Scientist: The target is a bacterial HEAT repeat domain-containing protein, possibly just one domain of it. The site lies on its helices, and the binder is a 118-residue nanobody.

The target sequence is MTIIDKLATSLHRKDEGPNQELAKEIANRDDRAAVKELVDNLHHSDKNIQSDCIKVLYEIGDLQPSLIAEYIQEFVAMLDHKNNRLVWGL

The starting nanobody is QVQLVQSGGGLVQAGGSLRLSCAASVRLSRYGIQGWYRQAPGKQRELVADILGGGGTIYADSGKGRFTISRDNAKNTVYLQMNRLKPEDTAVYYCHALDAEDEITAAWGQGTQVTVSS

Computed backbone of the complex, before any changes:
């Protein structure tokens, strides 16, 4: 079972509970591989999966910012590439 | 779409302090990130500090211990308090905002010059 299988969208949920619980689990375990999987899926073809990955990453950042700090520059790069009218952050 | 209006900045002597402000036109959600990047002449834009929607803060090493990011949610404004400024802090400072809640919104402020004289 992948990290993506635990997202709210994958569980057919509309609330943020699954995403928040996943973030707590990742932060408590210092699970850097899970963080990388979430970041890799910021380009996922399903917009709902992309959104959930971003939300989980933000929840992790509130719990343990050091886990996501190394990826912040990647978000900045995405902002620079999306100065057009395209969807920002993805 | 989010608009960001920066204020603060200017010329200050080394050892001095400045407070930068960045007001957003809309309230960012819990899934927002706001902060500052800076670009000195001949260098690439670099992170200074970020604050996440839930309050988590991230600082680049260059300003850690001297810079503090904070947010006033009532005013949709983030602040960067810069203390013990050094000539190498001289740069154009850009605020940014990103929000993943519903229509993802990303924006950069207009930039403000910070010049630290020796």
């Amino acid at each position: 079972m992948t990290i993506i299988d635990k997202l709210a969208t994958s569980l057919h949920r509309k609330d943020e509970g699954p995403n928040q619980e996943l973030a707590k689990e990742i932060a408590n375990r210092d699970d850097r591989a899970a963080v990388k999987e979430l970041v890799d899926n910021l380009h996922h073809s399903d917009k709902n999966i992309q959104s959930d990955c971003i939300k989980v990453l933000y929840e992790i950042g509130d719990l343990q910012p050091s886990l996501i700090a190394e990826y912040i520059q990647e978000f900045v790069a995405m902002l620079d590439h999306k100065n057009n009218r395209l969807v920002w952050g993805l | 779409q989010v608009q960001l209006v920066q204020s603060g900045g200017g010329l200050v002597q080394a050892g001095g302090s400045l407070r930068l402000s960045c007001a957003a036109s809309v309230r960012l959600s819990r899934y927002g990130i706001q902060g500052w990047y800076r670009q000195a002449p001949g260098k690439q834009r670099e992170l200074v500090a970020d604050i996440l929607g839930g309050g988590g803060t991230i600082y680049a090493d260059s300003g850690k211990g001297r810079f503090t990011i904070s947010r006033d949610n009532a005013k949709n404004t983030v602040y960067l308090q810069m203390n013990r400024l050094k000539p190498e802090d001289t740069a154009v400072y850009y605020c940014h905002a990103l929000d993943a809640e519903d229509e993802i919104t990303a924006a950069w402020g207009q930039g403000t010059q910070v010049t630290v004289s020796s």

What does the site offer?

Colleague: Numbering sequentially along each chain, the target presents Tyr58, the hydrophobic Ile54, Ile72, Val76 and Leu79, and the acidic Glu59, Asp62 and Asp80. Every structure and outcome here is a computed prediction, with no laboratory measurement behind it. Each candidate is built on, and compared with, the best design so far, the incumbent.

Scientist: The first mutation is Ile33Leu, in CDR1. The isoleucine rests against the target's Tyr58 and Ile72. What happens?

Colleague: Computed binding goes up, making this the incumbent. Leu33 keeps Tyr58 and trades Ile72 for Val76, while the binder's Tyr37 and Trp108 lose Val76. Moving the side chain's branch point may suit this hydrophobic surface.

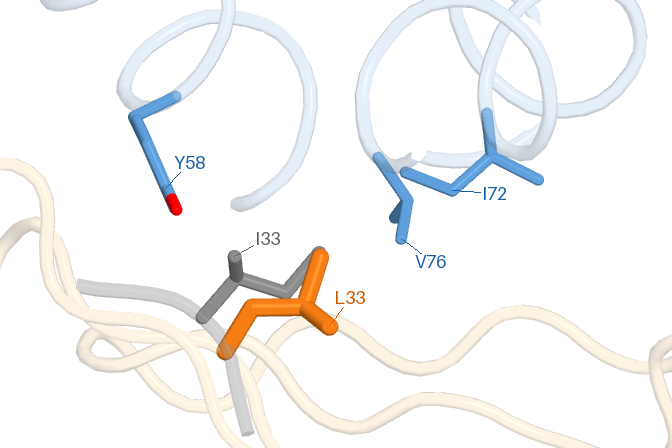
Ile33Leu near Tyr58, Ile72 and Val76, with the old side chain gray, the new one orange and target residues blue. Dashes in these pictures mark polar contacts in a single prediction; some don't hold up in repeat predictions, and the text doesn't count them.

Scientist: What about Asp50Lys in CDR2, where the aspartate only grazes the target's Ile72?

Colleague: Computed binding goes down sharply, and the complex cannot be placed with confidence. A longer, positive side chain may fit poorly beside that isoleucine, but there are no reliable contacts to show it.

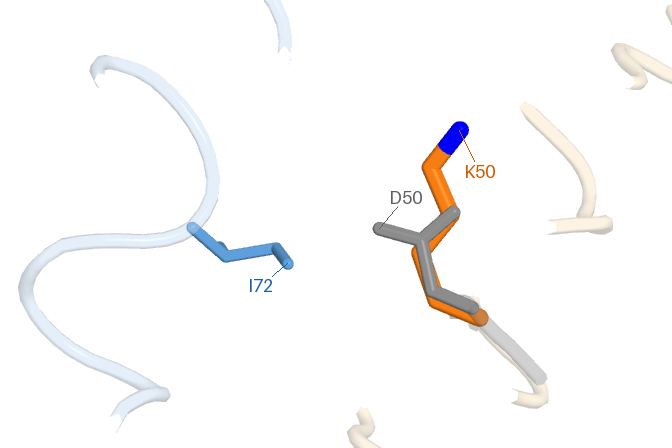
Asp50Lys beside the target's Ile72.

Scientist: Glu103 in CDR3 has no lasting contact with the target. How does Glu103Leu fare?

Colleague: It sends computed binding down. Leu103 reaches the target's Ile54 and makes a backbone hydrogen bond to Asn83, but the binder's Ile104 loses Leu79. The new contacts may come at the expense of the loop's existing fit.

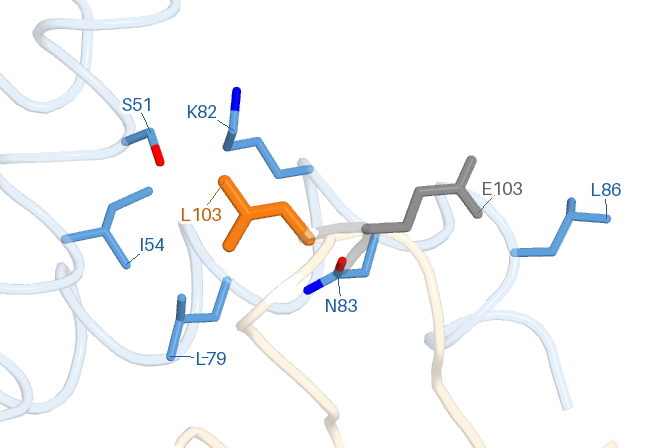
Glu103Leu with the target's Ile54, Leu79 and Asn83.

Scientist: Now take Leu52Phe with Ala106Ser. Leu52 in CDR2 lies against the target's Tyr58 and Gly61, and Ala106 in CDR3 against its Asn83.

Colleague: Computed binding goes up, and both are carried forward. Phe52 keeps the leucine's partners and adds Ile68, while Ser106 stays against Asn83 and hydrogen-bonds to Asp80. A broad ring suits the surface over a glycine, and a hydroxyl suits a carboxylate, so either could contribute.

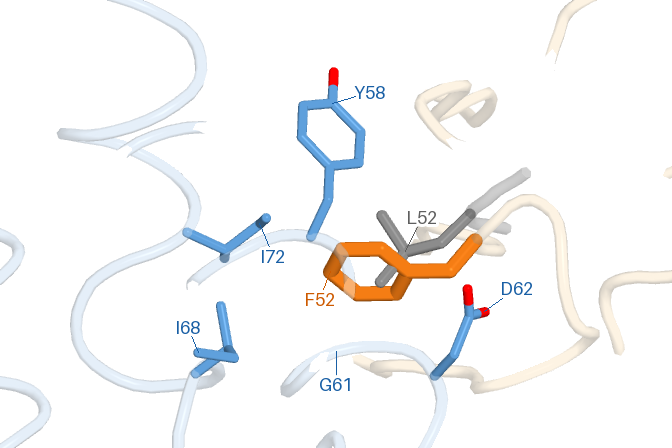
Leu52Phe among the target's Tyr58, Gly61 and Ile68.

Scientist: And Gly55Arg with Ser106Glu? Gly55 in CDR2 brushes the target's Asp62, and Ser106 has that bond to Asp80.

Colleague: There is a large move down in computed binding. Arg55 bonds to Asp62 through backbone, with no salt bridge, and Glu106 leaves Asp80 for the target's His81. Repulsion between Glu106 and Asp80 is plausible, though losing a flexible glycine could also matter.

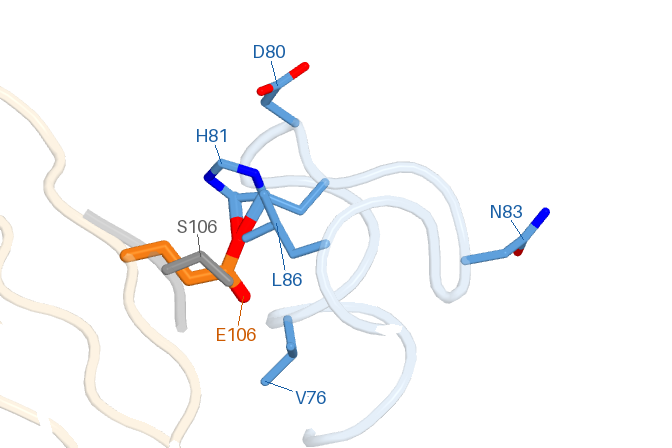
Ser106Glu near the target's Asp80, His81 and Asn83.

Scientist: Consider Gly56Met with Ile104Thr. Gly56 skims the target's Gly61, Asp62 and Pro65, while Ile104 leans on its Leu79 and Lys82.

Colleague: Computed binding goes down. Met56 settles against Gly61 and Pro65, but Thr104 holds no steady contact. The binder's Glu101 and Glu103 gain salt bridges to Lys55 and Lys82, although Glu101 also nears the like-charged Glu16. These gains may not repay the lost hydrophobic packing, but the mutations cannot be judged separately.

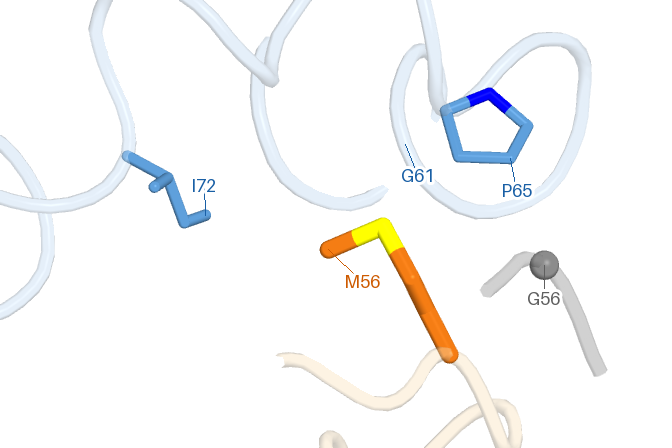
Gly56Met by the target's Gly61 and Pro65.

Scientist: What of Phe52Ser with Ser106Arg? The ring covers the target's Tyr58, Gly61 and Ile68, and the serine touches Asp80 and Asn83.

Colleague: Down goes computed binding, by a wide margin, with no dependable arrangement of the complex. Removing the ring's surface or crowding position 106 could each be responsible.

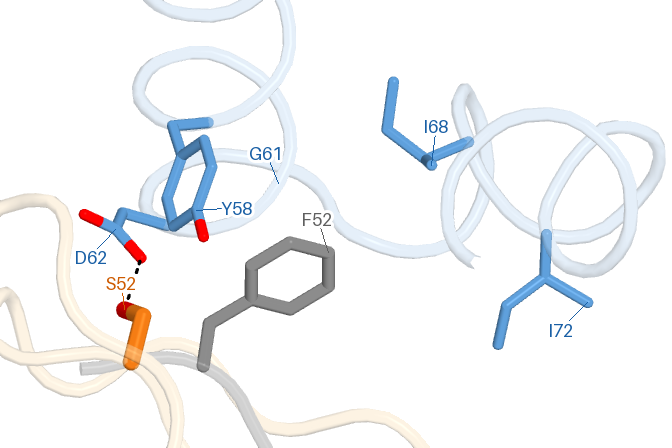
Phe52Ser with the target's Tyr58, Gly61 and Ile68.

Scientist: Next is Gly53Ser with Ala100Val. Gly53 in CDR2 hardly reaches the target's Asp62, and Ala100 in CDR3 sits against its Tyr58.

Colleague: The pair takes computed binding up and joins the incumbent. Ser53 still only brushes Asp62, whereas Val100 touches Ile54, Tyr58 and Leu79. Valine's extra methyl groups probably fill that hydrophobic patch better, though serine may share the credit.

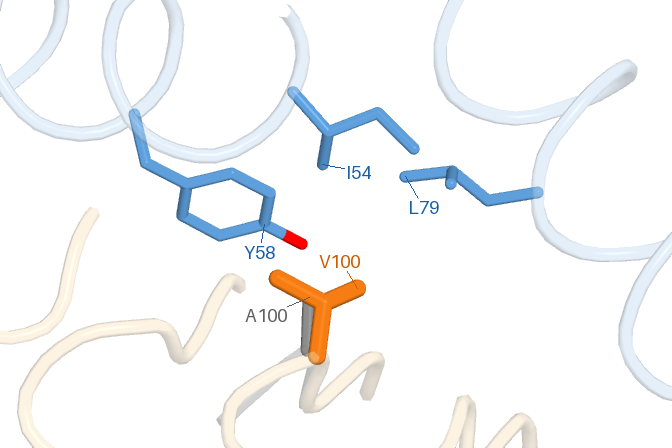
Ala100Val among the target's Ile54, Tyr58 and Leu79.

Scientist: Gln34 in CDR1 makes no persistent target contact. What does Gln34Met do?

Colleague: Computed binding goes up, so Met34 is kept. It makes no steady contact either, but the binder's Ser53 gains a hydrogen bond to the target's Tyr58. This position usually faces a nanobody's core, so methionine may help indirectly by supporting the loops.

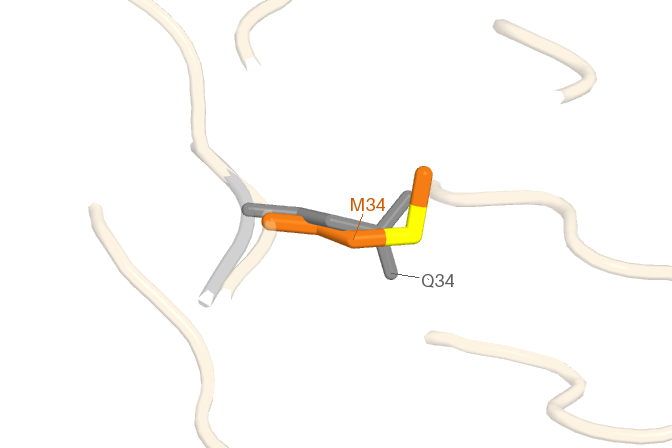
Gln34Met, with no target residue close enough to draw.

Scientist: Suppose we revert with Ser53Gly and Val100Ala. Ser53 now hydrogen-bonds to the target's Tyr58, and Val100 presses on Ile54 and Leu79.

Colleague: Computed binding goes a long way down. Gly53 merely grazes Asp62, and Ala100 touches only Tyr58. Backbone bonds to that tyrosine shift from the binder's Arg30 and Gly32 to Tyr31 and Leu98. The serine and valine evidently matter as a pair, but their shares remain unknown.

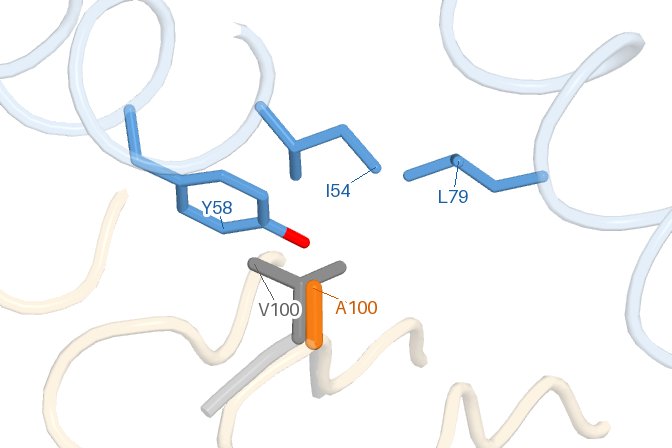
Val100Ala near the target's Ile54, Tyr58 and Leu79.

Scientist: How about Phe52Ile? In the incumbent, the ring lies across the target's Tyr58, Gly61 and Asp62.

Colleague: That drives computed binding steeply down. Ile52 retains only Tyr58, and the binder's Arg30 and Ser53 lose their hydrogen bonds to it. A compact, branched side chain apparently cannot cover the helix as a flat ring does.

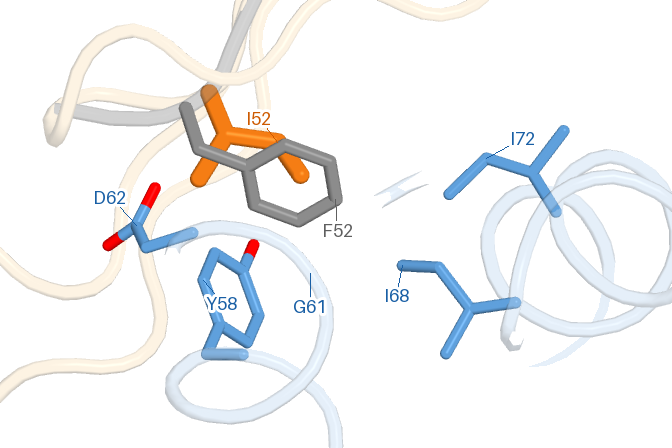
Phe52Ile beside the target's Tyr58, Gly61 and Asp62.

Scientist: Leu33 now makes only glancing contact with the target's Tyr58, Ile72 and Val76. What comes of Leu33Asn?

Colleague: Computed binding goes down. Asn33 touches and hydrogen-bonds to Tyr58, but the binder's Arg30 and Gly32 lose their backbone bonds to it, and Tyr31 loses its packing there. The amide may compete with a better arrangement around the tyrosine.

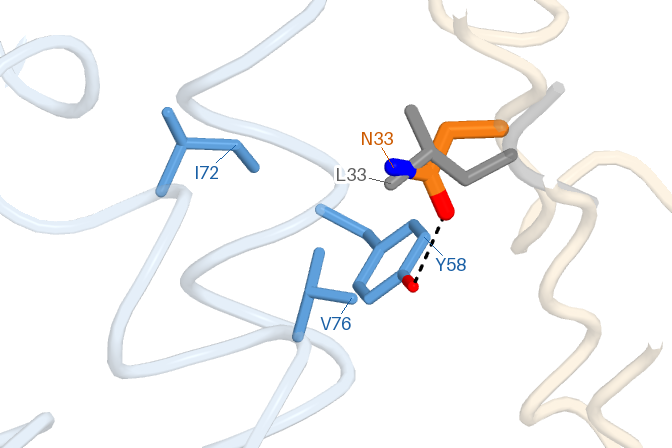
Leu33Asn with the target's Tyr58, Ile72 and Val76.

Scientist: And Phe52Leu alone, replacing the ring over the target's Tyr58, Gly61 and Asp62?

Colleague: Computed binding goes down substantially. Leu52 touches the same residues, while the binder's Val100 loses Leu79. The contacts explain little of so large a change, but it suggests that the ring's shape or area matters.

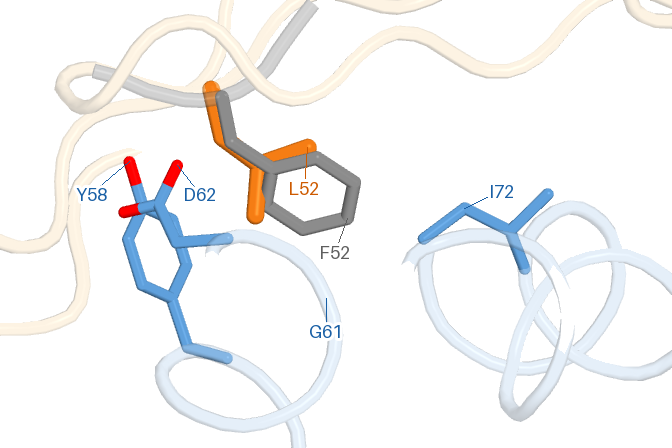
Phe52Leu against the target's Tyr58, Gly61 and Asp62.

Scientist: What if Phe52Leu comes with Thr105Val? Phe52 has those same partners, and Thr105 in CDR3 scarcely meets the target's Asn83.

Colleague: Again computed binding is far down. Leu52 keeps the ring's partners, Val105 remains marginal, and the binder's Ile58 and Val100 lose Pro65 and Leu79, respectively. Phe52Leu alone causes a large drop, so we learn only that Val105 does not rescue it.

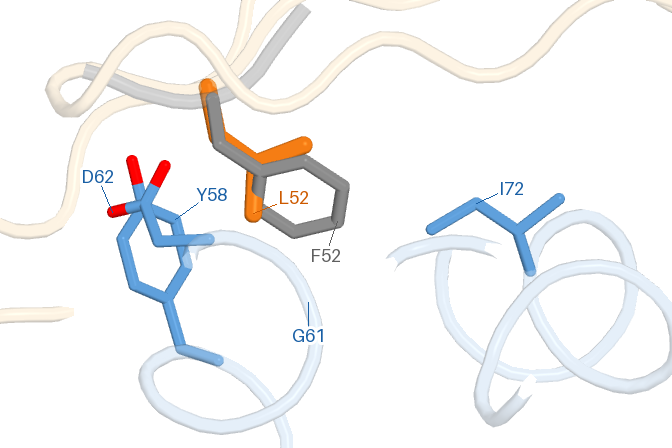
Phe52Leu near the target's Tyr58, Gly61, Asp62 and Ile72.

Scientist: Take Leu98Phe with Ser106Arg. Leu98 in CDR3 rests on the target's Leu79, and Ser106 hydrogen-bonds to its Asp80 and Asn83.

Colleague: Together they pull computed binding down heavily. Phe98 contacts Phe75, Val76 and Leu79, and Arg106 forms a salt bridge with Asp80. However, the binder's Ile104 loses Leu79 and Glu101 loses its backbone bond to Lys55. The added bulk from either mutation may displace CDR3.

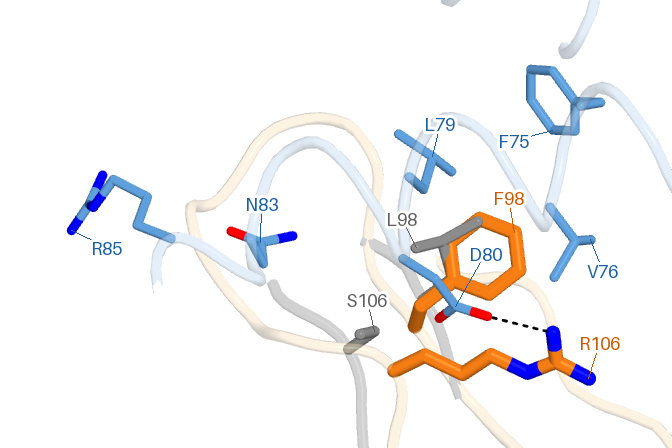
Ser106Arg and Leu98Phe near the target's Phe75, Val76, Leu79 and Asp80.

Scientist: Ala107 in CDR3 has no regular partner on the target. Where does Ala107Ser leave us?

Colleague: With computed binding down. Ser107 finds no partner either, and the binder's Val100 loses the target's Leu79. A shift in the loop is possible, but the contacts give no clear cause.

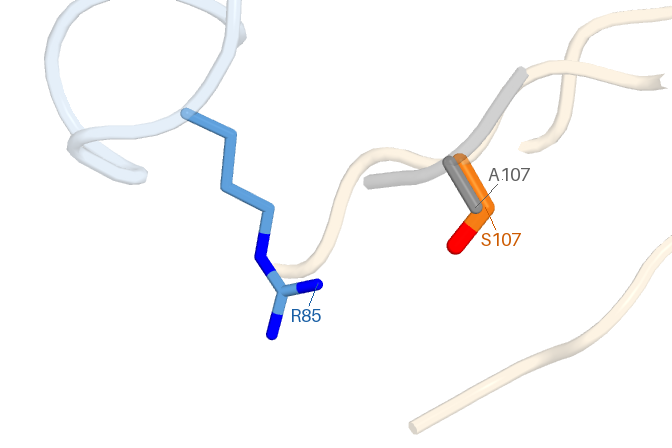
Ala107Ser near the target's Arg85.

Scientist: What about Gly32Ala with Val100Asp? Gly32 in CDR1 bonds through its backbone to the target's Tyr58, and Val100 sits on Ile54 and Leu79.

Colleague: Computed binding goes down markedly. Ala32 has no steady contact, Asp100 only brushes Tyr58, and the binder's Arg30 and Ser53 lose their backbone bonds to that tyrosine. A charge in a hydrophobic patch is probably costly, and alanine may also hinder the backbone shape glycine allows.

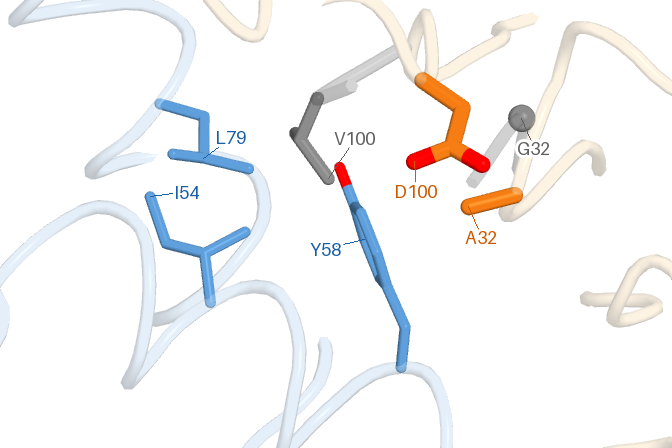
Val100Asp and Gly32Ala with the target's Ile54, Tyr58 and Leu79.

Scientist: Which design comes out best overall?

Colleague: The one carrying Ile33Leu, Gln34Met, Leu52Phe, Gly53Ser, Ala100Val and Ala106Ser. Its computed binding is far up on the start, and its interface is predicted with confidence.

Its sequence is QVQLVQSGGGLVQAGGSLRLSCAASVRLSRYGLMGWYRQAPGKQRELVADIFSGGGTIYADSGKGRFTISRDNAKNTVYLQMNRLKPEDTAVYYCHALDVEDEITSAWGQGTQVTVSS

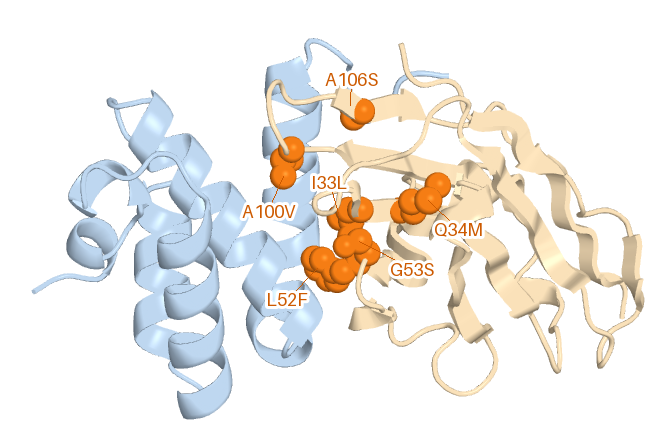
The whole final complex, with the target pale blue, the binder pale orange and side chains that differ from the start as orange spheres.

Scientist: So what does this target want from a binder?

Colleague: The predictions favor a close fit around the target's Tyr58, with hydrogen bonds from the binder's Arg30, Gly32 and Ser53 and packing from Tyr31 and Phe52. The aromatic ring at 52 is the best-supported side-chain preference. Leucine is favored at 33, and methionine at 34 seems to help indirectly.

On the target's acidic residues, the best model has Arg30 and Tyr31 bonding to Glu59, the backbones of Gly54, Gly55 and Gly56 to Asp62, and His96 and Ser106 to Asp80. The binder's Ile58 covers the target's Pro65, Ile68, Ala69 and Ile72. Around the target's Ile54 and Leu79, the predictions favor moderate hydrophobic side chains: Leu98, Val100 and Ile104.

They disfavor smaller side chains at 52, along with Lys50, Asn33, Leu103 and Ser107. A charge at 100, a long charged residue at 106 and a ring at 98 also look unpromising, though each appears only alongside another mutation. Throughout, a new contact is a poor bargain when it seems to unsettle the fit around the target's Tyr58 or Leu79.